Client: The target is a resolvase/invertase-type recombinase catalytic domain-containing protein from Nocardia terpenica.

Target sequence: MKGKAIGYLNRELCTSGAQQDAQEHQMLEVAGQKAVDLVKIFAPSSCAMKIIDDPIRRLKIVAERRGATTVIVPSRRHLDRREAEVTQHYTLIEAAPDGGGGPVMWPIGSSIADFHRRPCAEIVT

Starting minibinder: MIRVRLIITEEKMRRMSPEERRDLARLLGFFYKNGADVRISEDGEEITVEMSNETYRKLVSDPVLKKAHNTVRFVANEYSIERLN

Here is the predicted structure of the unmutated complex.
Amino acid sequence: MKGKAIGYLNRELCTSGAQQDAQEHQMLEVAGQKAVDLVKIFAPSSCAMKIIDDPIRRLKIVAERRGATTVIVPSRRHLDRREAEVTQHYTLIEAAPDGGGGPVMWPIGSSIADFHRRPCAEIVT
Amino acid sequence: MIRVRLIITEEKMRRMSPEERRDLARLLGFFYKNGADVRISEDGEEITVEMSNETYRKLVSDPVLKKAHNTVRFVANEYSIERLN
């Protein structure tokens, strides 16, 4: 039985609806490669008035509701340096990490120190 | 069964271009025409659409509808898509 995954992307990092669509398809493709069932893709925006809550907190609620054990992102910069909050409870997959090299998987329990040893590409904030 | 959920605030709706508004209308018209279950919240800001897998395939196969879908997902304040079965 396949484990379930939630896809997450920070829409503010997308440059067009077409790019967002492409990143979503890439996450779906990588889910198939990693034998996880991508059941939902969640793409919040920081400007939504009904989203007062922390987007990572909302992601955890979505994942719990669907019984997911894996979170897939295009790259970890979509998590705005909050990767460890996700890996507290979830396997994290980067479908297309910055710098190339194909998908990267971070097991549950990966720490801030682990992420610092493998820095993502420059984060522009 | 596929569920798409959109949040488009009143403020965002006011700022949408005529082209973006036409794309939204085209998308909603497609959903109604194809028997999708379209639910709009009381304040009008949250749109939830449940459709068959066949209807979703039509949506993503037609270049005009696919463009409209991409416009709306990018303009919306929030977007999600999920498989229900």

Consultant: All structures and binding outcomes here are computed, and none are measured.

Client: How does Met13→Arg/Leu65→Ile affect binding?

Consultant: Predicted binding is enhanced, making this the parent sequence. Neither helical position touches the target steadily, before or after, so contacts don't explain the gain.

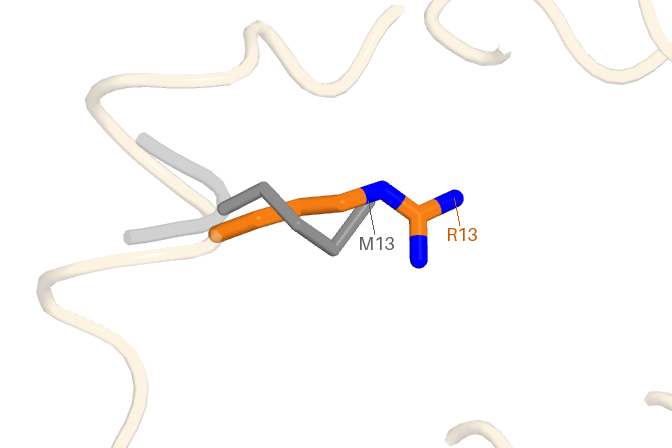
Met13→Arg, with no target residue close enough to draw; close-ups show old side chains gray, new ones orange and target residues blue. Here and below, any dashes link polar atoms that lie close in one sampled model; only those that persist from model to model count as bonds in the text.

Client: True or false: Lys33→Arg/Glu45→Arg boosts affinity.

Consultant: True, predicted affinity rises, and both mutations are kept. Position 33 has no steady target contact either way, and loop position 45 loses its salt bridge to target Lys50. That bridge seems dispensable, but the gain is unexplained.

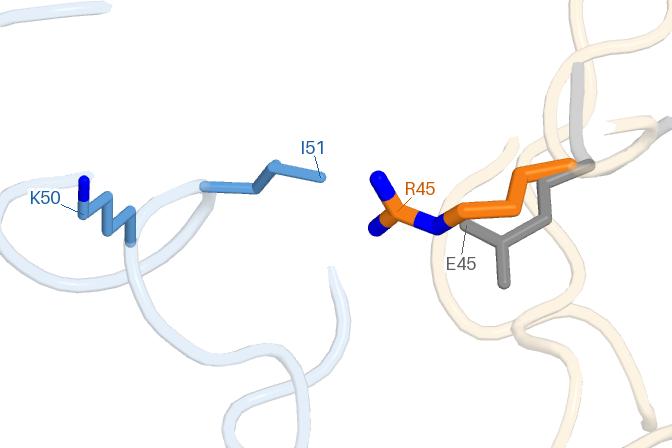
Glu45→Arg beside target Lys50 and Ile51.

Client: With Gly29→Leu/Tyr56→Glu/His69→Tyr, is the complex more or less stable?

Consultant: Much more stable in the predictions, so this becomes the parent sequence. None of these helical positions contacts the target steadily, suggesting an indirect effect. Binder Arg73 gains a backbone hydrogen bond with target Gln20, Glu78 bonds to target Ser45's backbone, and Tyr79 settles against target Arg11, although Arg73 and Ile81 lose some packing.

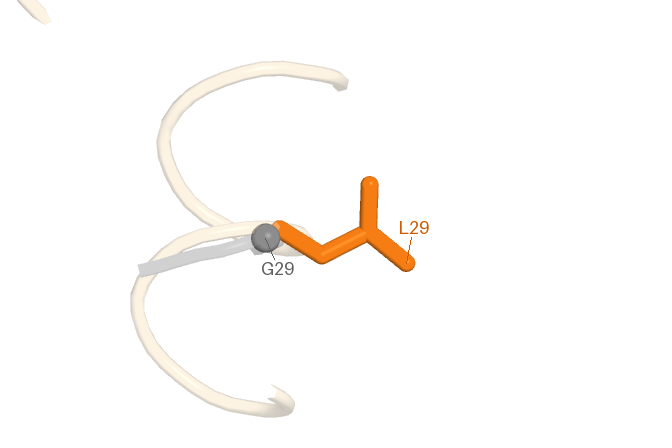
Gly29→Leu, with no target residue near enough to show.

Client: What does Arg73→His/Ile81→Trp do to binding?

Consultant: Predicted binding drops sharply, so the parent sequence stays. Arg73, on the binder's fourth helix, forms salt bridges with target Asp21 and Glu24. Shorter, mostly neutral histidine replaces these with a hydrogen bond to Glu24. Trp81 adds packing against target Leu28, Lys40 and Ile41, but binder Tyr79 loses its hold on target Arg11, Gln20 and Glu24.

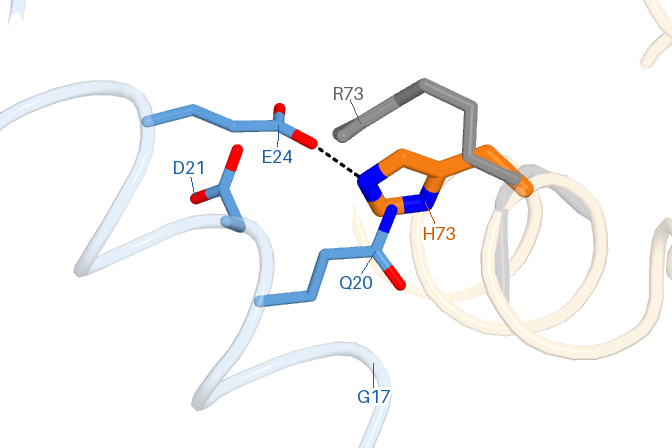
Arg73→His near target Gly17, Gln20, Asp21 and Glu24.

Client: True or false: Asn77→His/Tyr79→Met raises affinity.

Consultant: False; predicted affinity falls steeply. Tyr79, on the binder's fourth strand, lies against target Arg11, Gln20, Glu24 and Ala43, and hydrogen-bonds to Glu24. Methionine, lacking the ring and hydroxyl, keeps only the packing and backbone pairing with Ala43. His77 gains a backbone hydrogen bond with target Arg11, where asparagine only grazed the surface, apparently too little to compensate.

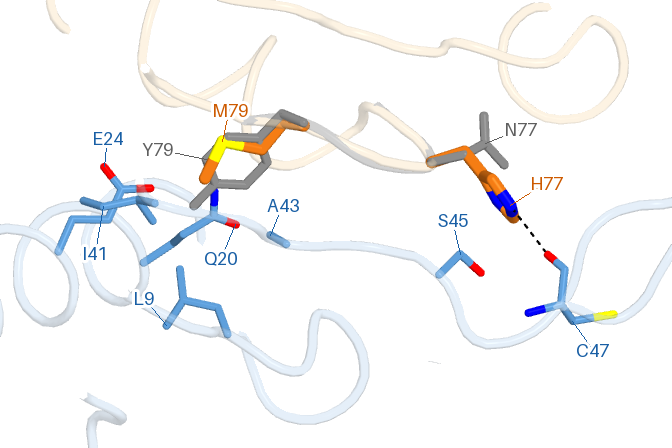
Asn77→His/Tyr79→Met near target Gln20, Glu24, Ala43 and Ser45.

Client: Does Ser80→Tyr/Ile81→Ala make the complex more or less stable?

Consultant: Far less stable, by prediction, with no reliable binding position. In the parent sequence, Ser80 rests on target Phe42 and Ile81 pairs backbones with target Ile41. Tyrosine may crowd the site, and alanine favors strands less than isoleucine does.

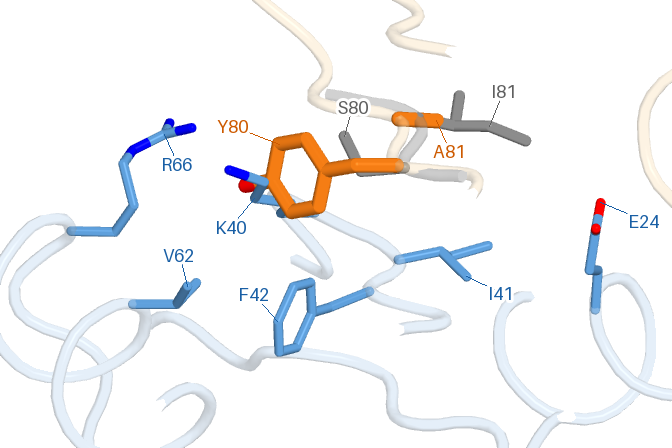
Ser80→Tyr/Ile81→Ala overlaid on the parent pose, near target Lys40, Ile41 and Phe42.

Client: Summarise the effect of Phe74→His/Val75→Pro/Tyr79→Asp.

Consultant: Predicted binding is greatly reduced, and the placement becomes uncertain. Binder Phe74 normally covers target Cys14 through Gly17, and histidine is more polar. Val75 only brushes target Arg11, but proline could distort its helix. Asp79 would put negative charge near target Glu24.

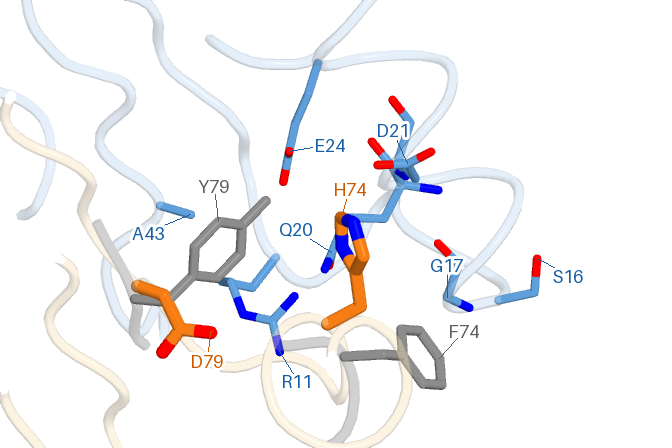
Phe74→His/Tyr79→Asp overlaid on the parent pose, near target Arg11, Ser16, Gly17 and Glu24.

Client: True or false: Phe74→Asn/Glu78→Asn strengthens binding.

Consultant: False; predicted affinity plunges, and no convincing complex forms. Asn74 lacks the ring that covers the target's Cys14 loop, and neutral Asn78 cannot reproduce glutamate's salt bridge with target Arg58. Either loss could be responsible.

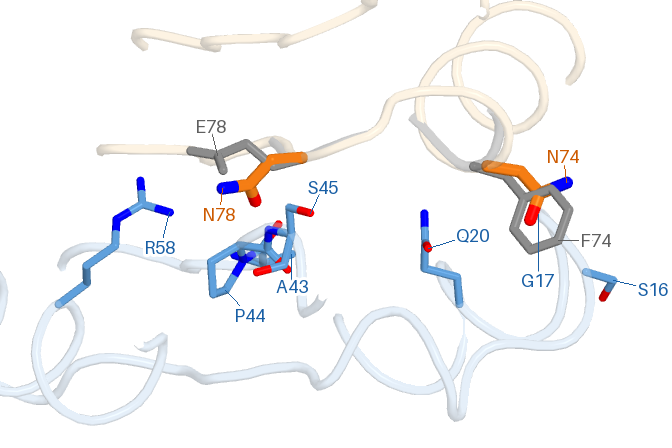
Phe74→Asn/Glu78→Asn overlaid on the parent pose, near target Ser16, Gly17, Ser45 and Arg58.

Client: Is the complex more or less stable with Lys66→Arg/Arg73→Lys?

Consultant: About equally stable in the predictions, so the parent sequence stays. Binder Arg66 preserves the salt bridge to target Asp21 and adds a hydrogen bond to target His25. Lys73 keeps the bridge to target Glu24 but loses Asp21, which binder Asn70 now hydrogen-bonds. Retaining both positive charges probably suits this acidic helix.

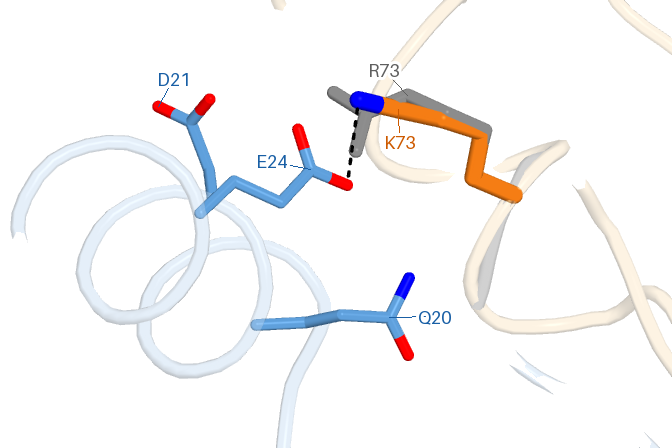
Arg73→Lys beside target Gln20, Asp21 and Glu24.

Client: What follows from Asn70→Asp/Tyr79→Glu/Glu82→Asn?

Consultant: Much weaker predicted binding, without a dependable pose. Asn70 sits against target Gly17 and Asp21, and Tyr79 against target Glu24, so both new acids risk repulsion. Asn82 also removes the charge that pairs with target Lys40 and Arg66.

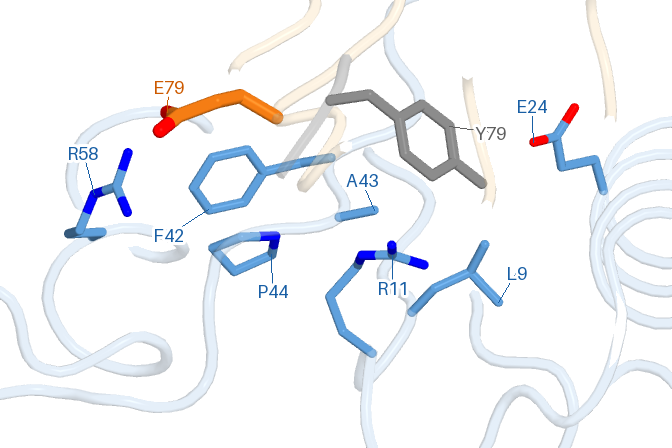
Tyr79→Glu overlaid on the parent pose, near target Arg11, Glu24 and Ala43.

Client: True or false: Glu78→Trp/Glu82→Asp improves affinity.

Consultant: False; computed affinity falls a long way. Trp78 spreads over target Phe42, Pro44, Ala48 and Ile52, but forfeits the Arg58 salt bridge and Ser45 hydrogen bond. Asp82 retains its bridges to target Lys40 and Arg66, while binder Ser80 and Arg83 lose contacts. Extra hydrophobic packing seems a poor exchange here, though shortening residue 82 may contribute.

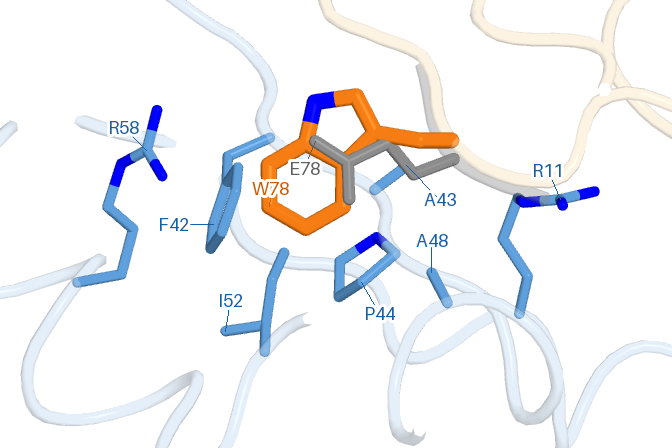
Glu78→Trp among target Phe42, Pro44, Ala48, Ile52 and Arg58.

Client: Does Arg73→Asn/Arg83→Leu stabilise or destabilise the complex?

Consultant: It is predicted to destabilise it greatly, leaving the pose unresolved. Asn73 has no charge to offer target Asp21 and Glu24. Binder Arg83 bonds with target Val39 and Arg66 through backbone hydrogen bonds, so leucine's effect is harder to infer.

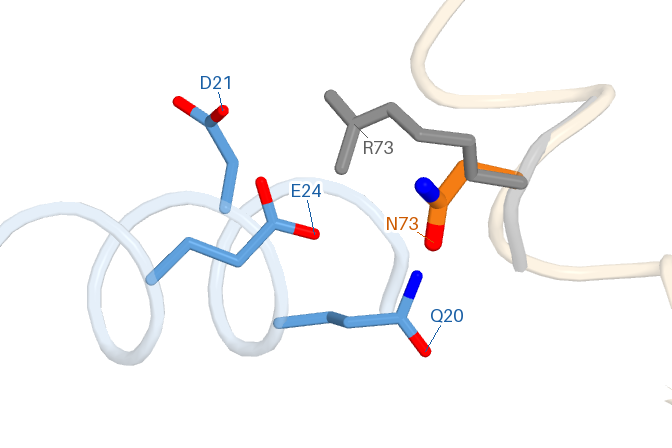
Arg73→Asn overlaid on the parent pose, beside target Gln20, Asp21 and Glu24.

Client: How does binding respond to Arg73→Lys/Ser80→Glu?

Consultant: Predicted binding is reduced. Lys73 again loses target Asp21, this time without arginine at binder position 66. Glu80 stays against target Phe42 and gains a salt bridge to target Lys40, but binder Arg83 loses its bond to target Arg66, and binder Arg5 approaches the like-charged target Arg58. Neither mutation can be singled out.

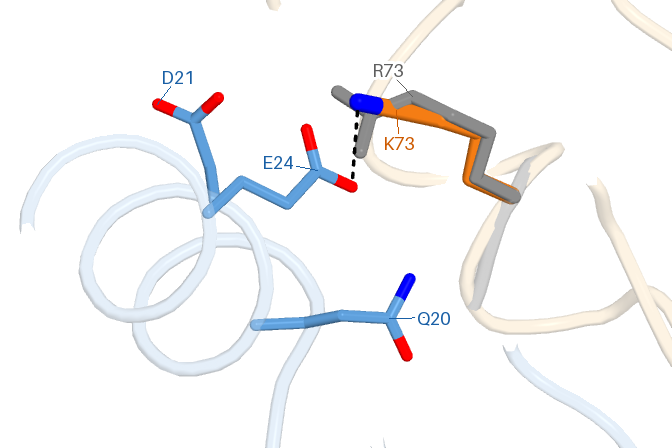
Arg73→Lys near target Gln20, Asp21 and Glu24.

Client: True or false: Ile81→Asn/Glu82→Asp increases affinity.

Consultant: False; predicted affinity is far lower, with no trustworthy pose. Both new residues are poorer strand formers, which may undermine pairing with target Ile41. Asp82 keeps its salt bridges alongside Trp78, making Asn81 a suspect, although both Asp82 variants fare badly.

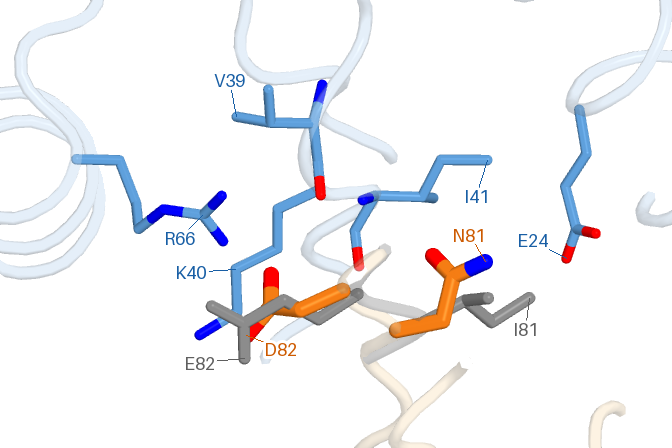
Ile81→Asn/Glu82→Asp overlaid on the parent pose, near target Lys40, Ile41 and Arg66.

Client: With Ala76→Asp/Ser80→Ile, does stability rise or fall?

Consultant: Predicted stability falls sharply, and the binder finds no clear position. Ala76, in the loop before the fourth strand, makes a backbone hydrogen bond with target Arg11. Aspartate might disturb that turn, or branched Ile80 might fit poorly against target Phe42.

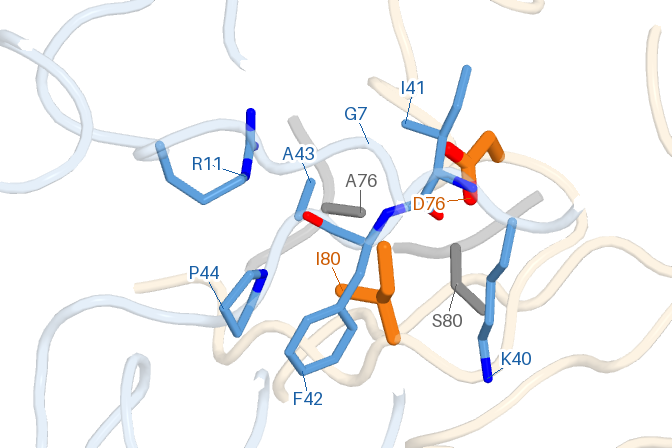
Ala76→Asp/Ser80→Ile overlaid on the parent pose, near target Arg11 and Phe42.

Client: What is the binding consequence of Arg73→Phe/Glu78→Asp?

Consultant: A large predicted loss, with the arrangement left uncertain. Phe73 cannot form salt bridges with target Asp21 and Glu24. Asp78 retains its charge but may be too short to reach target Arg58 and Ser45.

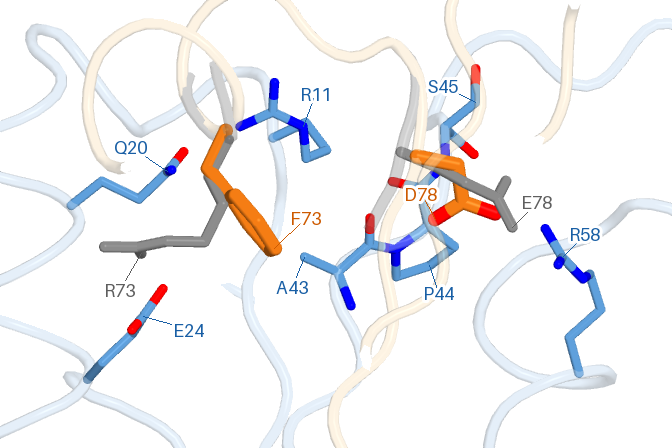
Arg73→Phe/Glu78→Asp overlaid on the parent pose, near target Glu24, Ser45 and Arg58.

Client: True or false: Glu78→Phe/Tyr79→Ala tightens binding.

Consultant: False; predicted affinity drops heavily, and no credible pose emerges. Phe78 removes target Arg58's charged partner, while Ala79 strips away the ring lying against target Arg11, Gln20 and Glu24.

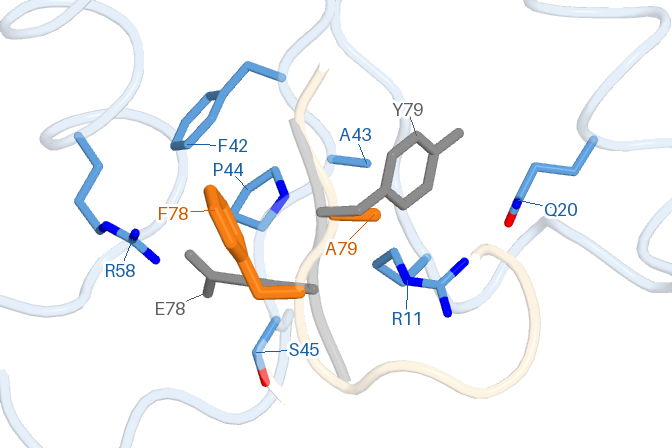
Glu78→Phe/Tyr79→Ala overlaid on the parent pose, near target Arg11, Gln20, Ala43 and Arg58.

Client: Which design comes out best?

Consultant: The parent sequence carrying Met13→Arg/Gly29→Leu/Lys33→Arg/Glu45→Arg/Tyr56→Glu/Leu65→Ile/His69→Tyr. Its interface is confidently modelled, and its predicted binding far exceeds the starting design's.

Final sequence: MIRVRLIITEEKRRRMSPEERRDLARLLLFFYRNGADVRISEDGREITVEMSNETERKLVSDPVIKKAYNTVRFVANEYSIERLN

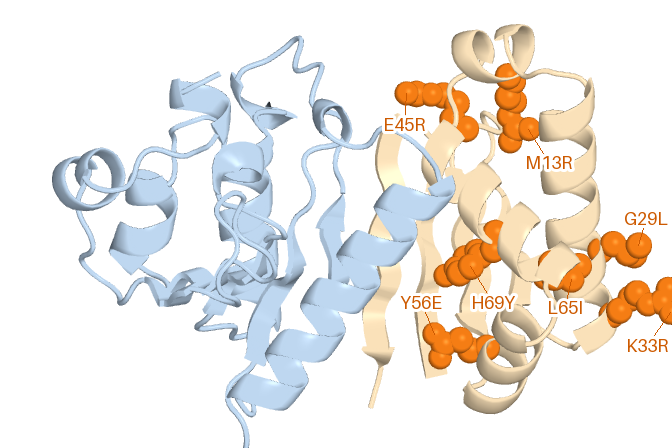
The final complex, with the target pale blue, the binder pale orange and side chains differing from the start as orange spheres.

Client: What does this target want from a binder?

Consultant: The predictions favor a helix and a strand working together. On the binder's helix, positive residues at 66 and 73 meet target Asp21 and Glu24, with neutral Asn70 between them and aromatic Phe74 covering target Cys14 through Gly17. The binder's strand pairs backbones with target Val39, Ile41 and Ala43 through Arg83, Ile81 and Tyr79. It does best with tyrosine's ring and hydroxyl at 79, small serine at 80, strand-friendly isoleucine at 81, and glutamates at 78 and 82 facing target Arg58, Lys40 and Arg66.

Since mutations come in groups, individual preferences remain inferences. The predictions argue against neutralising position 73, placing acids near target Asp21 or Glu24, losing the aromatic packing at 74 or 79, and trading Glu78 for hydrophobic bulk. They favor preserving this binding face and varying positions outside it, where all the retained mutations lie.